# Fitting a nanobody to UPF0102 protein A2672_00030

A phenylalanine sits on a helix of the target, its aromatic ring flanked by an isoleucine and several polar side chains. The target is UPF0102 protein A2672_00030 from the Patescibacteria group, and the binder is a nanobody (VHH). All structures and binding outcomes described here are computational estimates, and none has been measured.

Target sequence: MRVHNMIGERGEEIARQFLENKGYTIIECNYRTKRAEIDIIAKHKNKLVFVEVRTKHREQYGTPEETIDYKKRMRLKKNAAAYVHRKKYYGPFRIDAVCLVLDENAGLQRINHYENIVEN

Starting nanobody: EVQLVESGGRLVRTGGSLRLSCAASGFTGIIFIMGWFRQAPGKEREVVAATFLGHGKTWHADSVKGRFTISRDNAKNTVYLQMNSLKPEDTAVYYCAAHIVEDGGNTADLYWGQGTQVTVSS

Computed backbone of the complex, before any changes:
Amino acid sequence: MRVHNMIGERGEEIARQFLENKGYTIIECNYRTKRAEIDIIAKHKNKLVFVEVRTKHREQYGTPEETIDYKKRMRLKKNAAAYVHRKKYYGPFRIDAVCLVLDENAGLQRINHYENIVEN
Amino acid sequence: EVQLVESGGRLVRTGGSLRLSCAASGFTGIIFIMGWFRQAPGKEREVVAATFLGHGKTWHADSVKGRFTISRDNAKNTVYLQMNSLKPEDTAVYYCAAHIVEDGGNTADLYWGQGTQVTVSS
Repeated sequence: MRVHNMIGERGEEIARQFLENKGYTIIECNYRTKRAEIDIIAKHKNKLVFVEVRTKHREQYGTPEETIDYKKRMRLKKNAAAYVHRKKYYGPFRIDAVCLVLDENAGLQRINHYENIVEN
Repeated sequence: EVQLVESGGRLVRTGGSLRLSCAASGFTGIIFIMGWFRQAPGKEREVVAATFLGHGKTWHADSVKGRFTISRDNAKNTVYLQMNSLKPEDTAVYYCAAHIVEDGGNTADLYWGQGTQVTVSS
């Protein structure tokens, strides 16, 4: 049996559209180098925003928020630091999360945007 | 107070056509996704078709592809479901649903209409 989300899209594309609807400018998706993996890089109100996207299919085995533990937050901090260093960016930035729950029968169950999940 | 108002459900014969509409009102902010779900007696509610209101990408369940088409009118905050080549198994209550983001909000809350009955006879 084939599992479908409501839009037939990966959670990252849903998150991108959600942020765009909220007035974010998407700079890049799926940024990858030897030193960093970043799901979405965006700009909002002249601030650089790094976004981690976490998706679960149903919540019976835990929430997407539960996957953002101390180790993940440290990795996100390192990824953002690598990016701003590489791009020689000296302005303000923050690290956000977008958490989604999908269901094969009912589509998108919820989406939550958490701002500033890592302290500088 | 958010309201989703469906209309257009009725009795039709197999092979017939029907157009459902759903208008959203009573909210501030932006509709992110609107779509149609259906629920036959004794079965789970299932998604039938959906669309992003921003970029307009659409999705249709495999069971209705080629027969049903979702469309939108962003100026009226309205979505439509054109239903062609109807079959008895399409008989269900059809619900409109929308994920709505209030101004400045970080969540898209899910809202449901009251439903409109579609019955397809032999």

That phenylalanine is target F18. Numbering is sequential along each chain and follows no antibody scheme. Every mutation is in the nanobody, and each candidate is built from and compared with the best design so far.

## 1. F32I/F52L

What happens when F32 in CDR1 and F52 in CDR2 trade their rings for aliphatic side chains? The starting design cannot be placed reliably on the target, so their contacts are unknown.

The pair is predicted to be deleterious. This candidate has no reliable placement either, so contacts cannot explain the result.

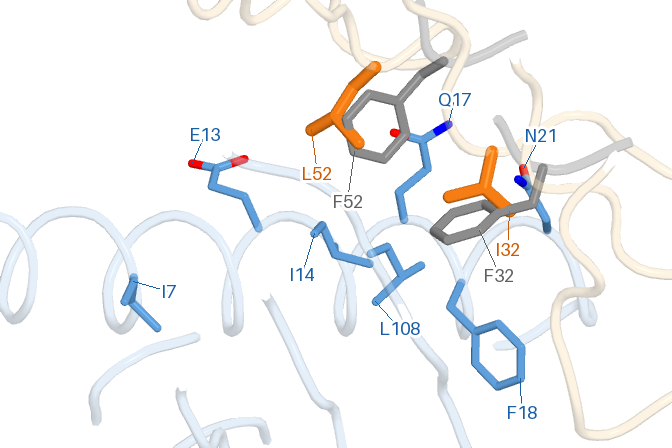
F32I/F52L, with old side chains in gray, new ones in orange, and target residues including I14, Q17 and F18 in blue. Here and below, any dashes link polar atoms that lie close in one sampled model; some don't hold up in repeat predictions, and the text doesn't count them.

## 2. F52L/V101K

How does F52L fare alongside a lysine at CDR3 position 101? Neither original residue has known contacts.

The predicted effect is negative, and the binding geometry remains uncertain. Both candidates containing F52L carry a second mutation, so the leucine cannot be singled out.

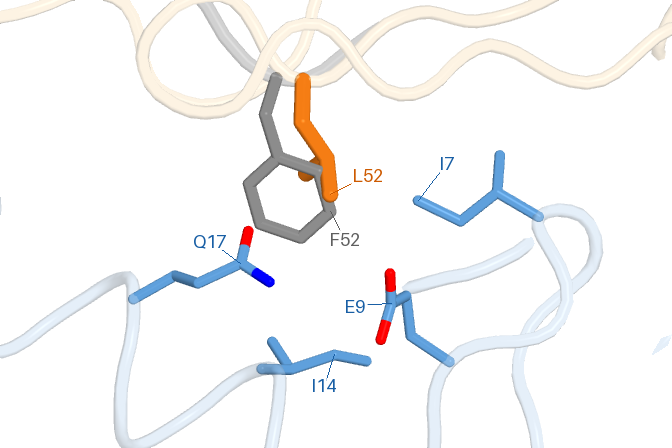
F52L with target I7, E9, I14 and Q17.

## 3. H99Y

Does a larger aromatic side chain matter at H99, a CDR3 residue whose partners are still undefined?

The mutation is predicted to be neutral. No dependable model of the complex emerges, and the starting design is kept.

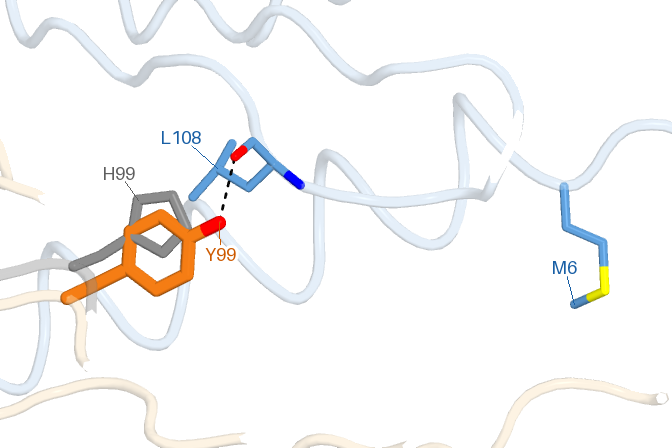
H99Y with target M6 and L108.

## 4. F32V/K57R

What follows from shrinking F32 to valine while swapping one positive side chain for another at CDR2 position 57? Neither old residue can be assigned contacts.

This candidate is predicted to bind more weakly. Without a trustworthy structure the cause stays open, and the start remains the best design so far.

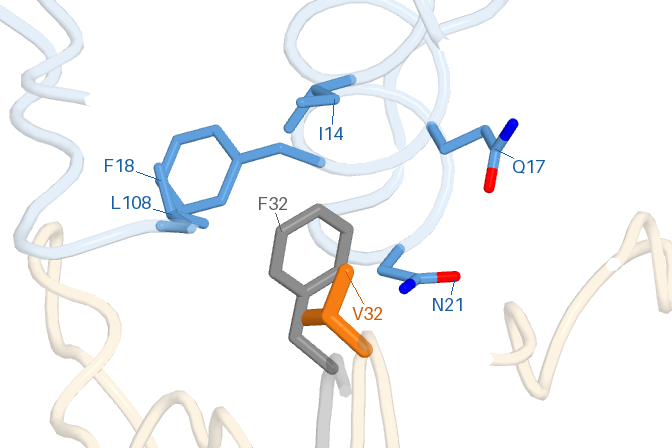
F32V with target I14, Q17, F18, N21 and L108.

## 5. I30S

What if hydrophobic I30 in CDR1, also without known contacts, becomes a small, polar serine?

The mutation is predicted to be beneficial. The nanobody now settles into a well-defined position, with S30 hydrogen-bonding to target N21. A hydroxyl probably suits that amide better than a hydrocarbon side chain, which cannot form such a bond. I30S is carried forward.

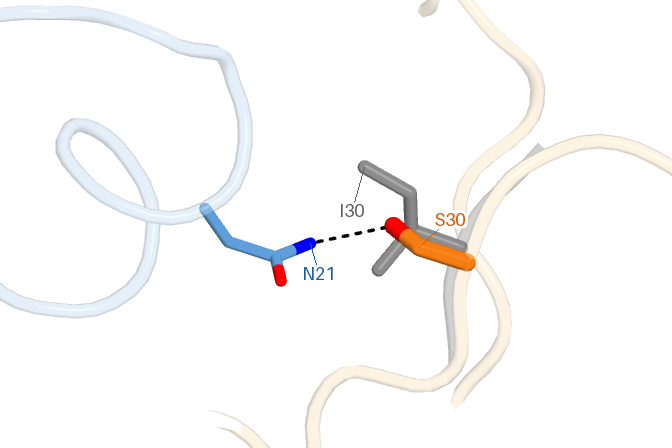
I30S with target N21.

## 6. F32N/H55D

Binder F32 now rests against target I14, Q17, F18 and N21, while H55 in CDR2 touches target Q17. How do asparagine and aspartate fare in their places?

The predicted effect is strongly negative, and the complex can no longer be modelled with confidence. Losing the ring's cover over the helix could be responsible, as could adding a negative charge near the target's glutamates. This pair does not separate the two.

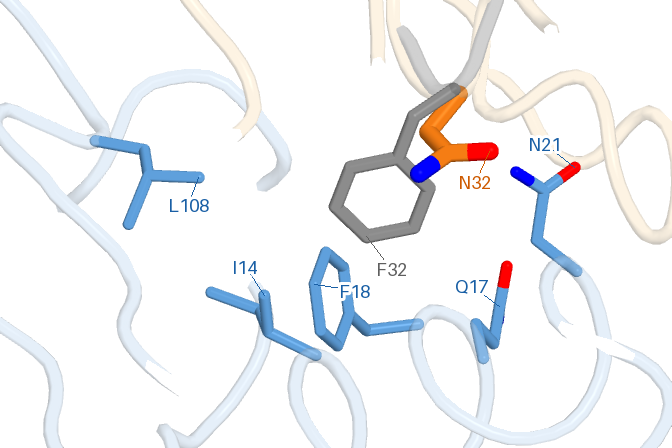
F32N laid onto the earlier design's pose, with target I14, Q17, F18 and N21.

## 7. V101I

V101 in CDR3 lies against target F18. What does one extra carbon do here?

The candidate is predicted to bind more tightly. I101 keeps the F18 contact and also reaches target N21 and K22, while framework V47 gains a contact with target N105. The longer side chain likely fills the space along the helix more completely. V101I joins I30S in the best design so far.

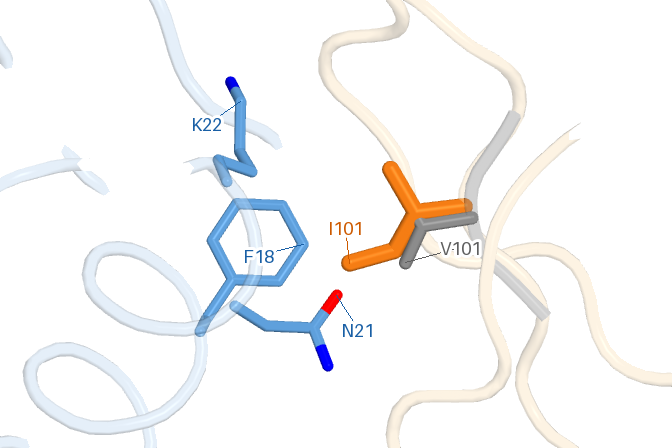
V101I with target F18, N21 and K22.

## 8. W59P

W59 in CDR2 covers target M6 and I7. Can proline take its place?

The mutation is predicted to be deleterious and is not kept. P59 still touches I7 but loses M6. Its small ring probably cannot span both hydrophobic side chains, and it may also strain the nanobody's backbone.

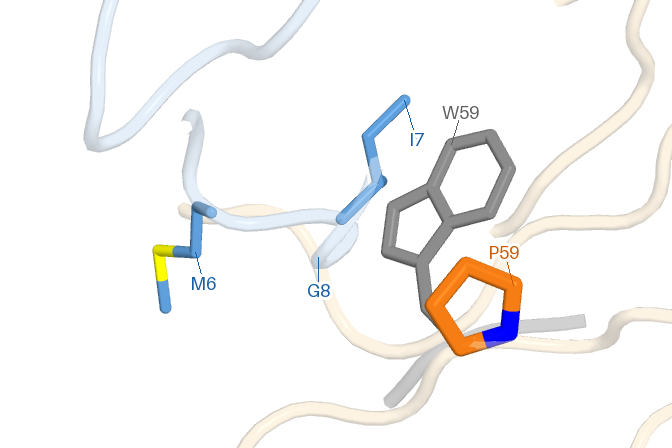
W59P with target M6, I7 and G8.

## 9. F32S

In the best design so far, F32 contacts target I14, Q17 and F18. What is the effect of serine here?

Binding is predicted to be much weaker, and the nanobody has no reliable placement. A short, polar side chain presumably leaves the hydrophobic surfaces of I14 and F18 uncovered.

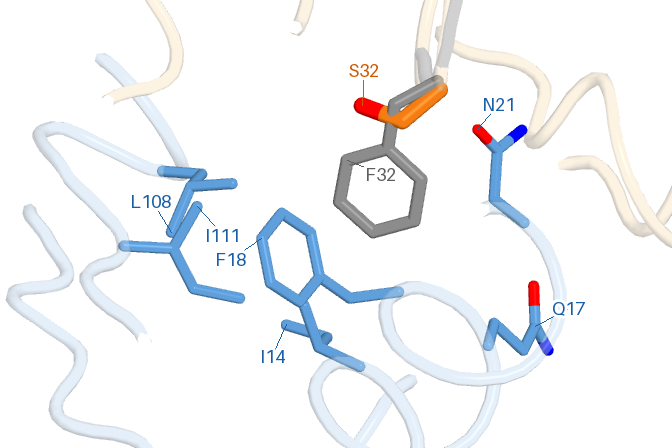
F32S laid onto the earlier design's pose, with target I14, Q17 and F18.

## 10. F32H

Can histidine, another flat ring, stand in for F32 against target I14, Q17 and F18?

The swap is predicted to be strongly deleterious. No convincing arrangement of the complex remains. Histidine is smaller and far more polar than phenylalanine, which suggests that a ring alone is not enough.

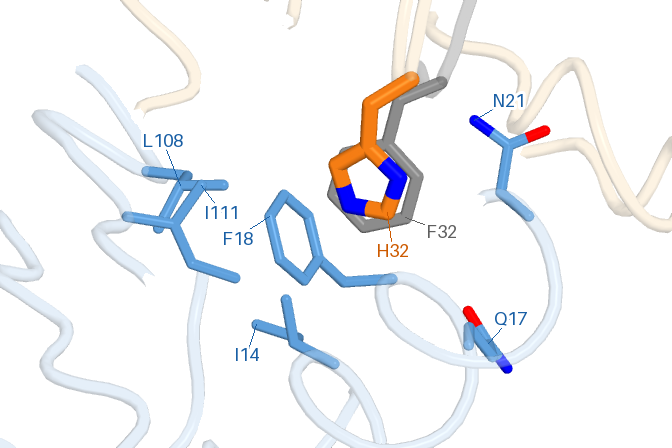
F32H with target I14, Q17, F18, L108 and I111.

## 11. F32N

What happens when asparagine replaces F32 beside target I14, Q17 and F18, this time with binder H55 unchanged?

The predicted effect is strongly negative, again leaving the interface undefined. F32N is therefore enough for a large loss without H55D. Like serine and histidine, asparagine seems too polar for this patch, and none of the three is kept.

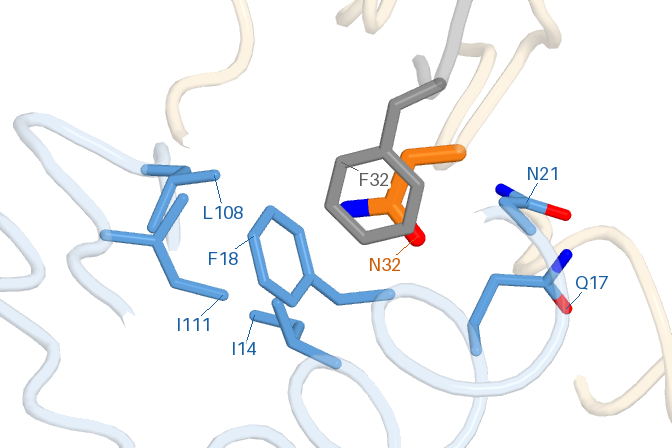
F32N with target I14, Q17, F18, L108 and I111.

## 12. F32L/G54R

F32 touches target I14, Q17 and F18, whereas G54 in CDR2 has no consistent partner. How do leucine and arginine change the picture?

This candidate is predicted to bind much more tightly. L32 retains Q17 and F18 but not I14, and R54 hydrogen-bonds to the backbone of target E20. Binder F52 also gains a contact with target E13. Meanwhile, binder F37 loses its contact with target A106, binder V47 its backbone hydrogen bond with target N105, and binder H55 its hydrogen bond to target E20.

Leucine plausibly preserves nonpolar packing while arginine adds an anchor on the helix, but neither is tested alone, so the credit cannot be divided. Both are carried forward.

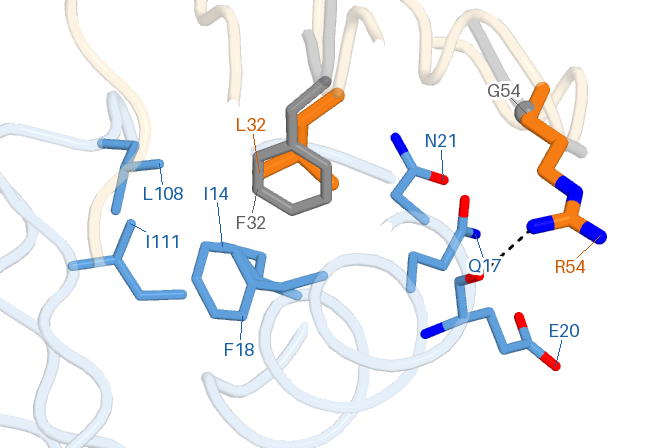
F32L/G54R with target I14, Q17, F18, E20 and N21.

## 13. H99L/T107N

In CDR3, H99 leans on target L108, and T107 only grazes target F18, I111 and N112. What do leucine and asparagine bring?

Together they are predicted to be strongly deleterious, and neither is kept. L99 still meets L108, and N107 lies against target N112 and hydrogen-bonds to it. Binder R54 gains packing against target E20, binder H55 regains its hydrogen bond there, and binder A108 forms a backbone hydrogen bond with target I111. Binder F52 loses target E13. These changes are mostly gains and do not explain the outcome.

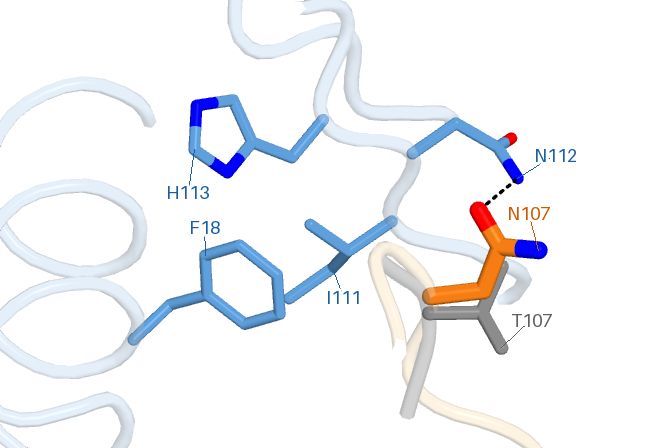
T107N with target F18, I111, N112 and H113.

## 14. A108E

Binder A108 in CDR3 sits against target F18. How does glutamate fare there?

Much weaker binding is predicted, and the nanobody's position becomes uncertain. A long, charged side chain probably fits poorly where a methyl group meets an aromatic ring, and burying its carboxylate would be costly. Alanine stays.

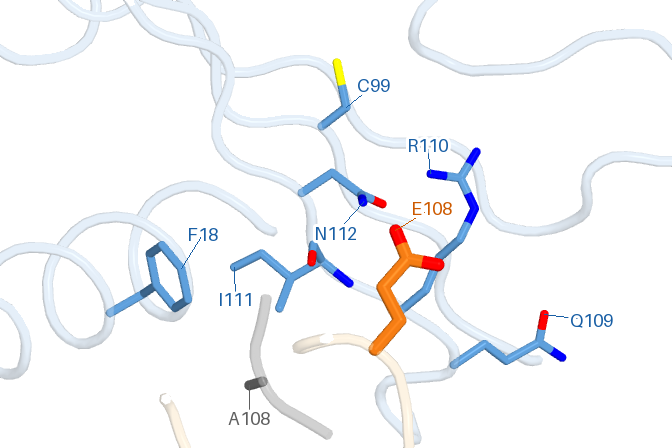
A108E laid onto the earlier design's pose, with target F18, Q109, R110 and I111.

## 15. W59Q

Does glutamine, with its flexible chain and amide tip, suit the place where W59 meets target M6 and I7?

The predicted effect is strongly negative, with no dependable interface left to inspect. Taken with W59P, this suggests that the patch needs a side chain both broad and hydrophobic. Tryptophan is retained.

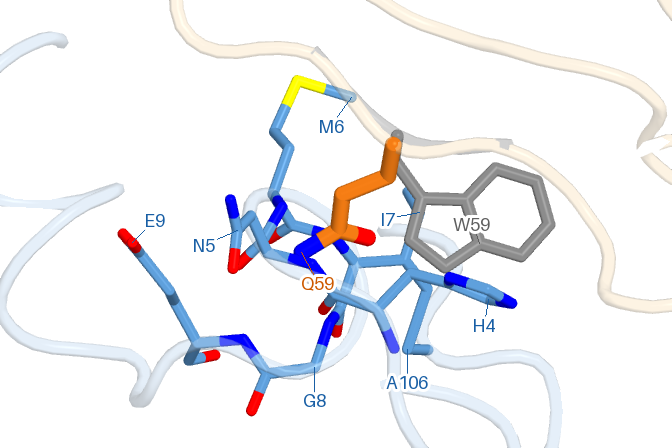
W59Q laid onto the earlier design's pose, with target M6, I7, G8 and E9.

## 16. I31N

I31 in CDR1 hydrogen-bonds to target N21 through its own backbone. What happens when it becomes asparagine?

The mutation is predicted to be strongly deleterious and is not kept. The complex loses its defined geometry, which the backbone contact alone does not explain. The isoleucine side chain may help hold CDR1 in shape.

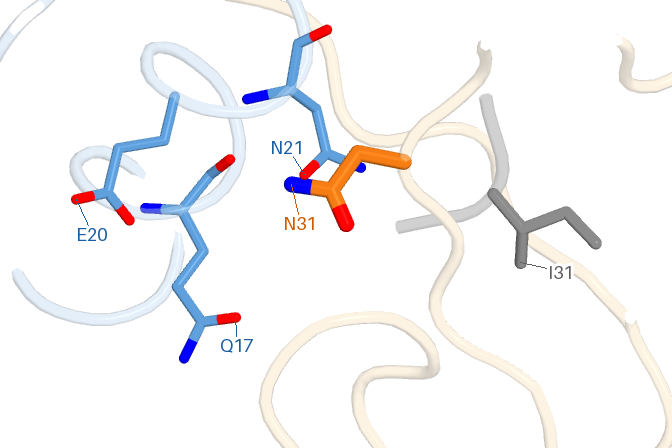
I31N laid onto the earlier design's pose, with target Q17, E20 and N21.

## The best design overall

Candidate 12, carrying I30S/F32L/G54R/V101I, ranks highest. Its interface is modelled with confidence, and it is predicted to bind much more tightly than the start.

Final nanobody: EVQLVESGGRLVRTGGSLRLSCAASGFTGSILIMGWFRQAPGKEREVVAATFLRHGKTWHADSVKGRFTISRDNAKNTVYLQMNSLKPEDTAVYYCAAHIIEDGGNTADLYWGQGTQVTVSS

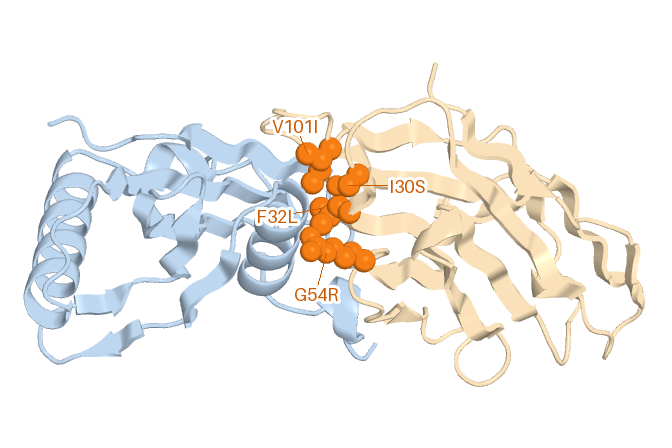
The whole final complex, with the target in pale blue, the binder in pale orange, and side chains that differ from the start as orange spheres.

## What this target wants from a binder

The predictions favor nonpolar side chains around target F18, supplied by binder L32, I101 and A108. Isoleucine is preferred to valine at 101. Position 32 accommodates phenylalanine or, alongside R54, leucine. Isoleucine and valine there appear only in unfavorable pairs, so hydrophobicity alone may not suffice. A second patch, target M6 and I7, favors the broad ring of binder W59.

Polar contacts border these patches. Binder S30 and the backbone of I31 hydrogen-bond to target N21, binder R54 reaches the backbone of target E20, and binder K57 forms a salt bridge with target E9. In CDR3, G105 and N106 engage target K22, and N106 also pairs with the backbone of target H113, though neither position is varied. Binder F52 and H55 add packing along the helix, as does binder H99 against target L108.

The predictions disfavor polar residues at binder position 32, asparagine at 31, proline or glutamine at 59, glutamate at 108, and the H99L/T107N pair. Overall, they favor keeping both hydrophobic patches covered and offering hydrogen bonds at their edges.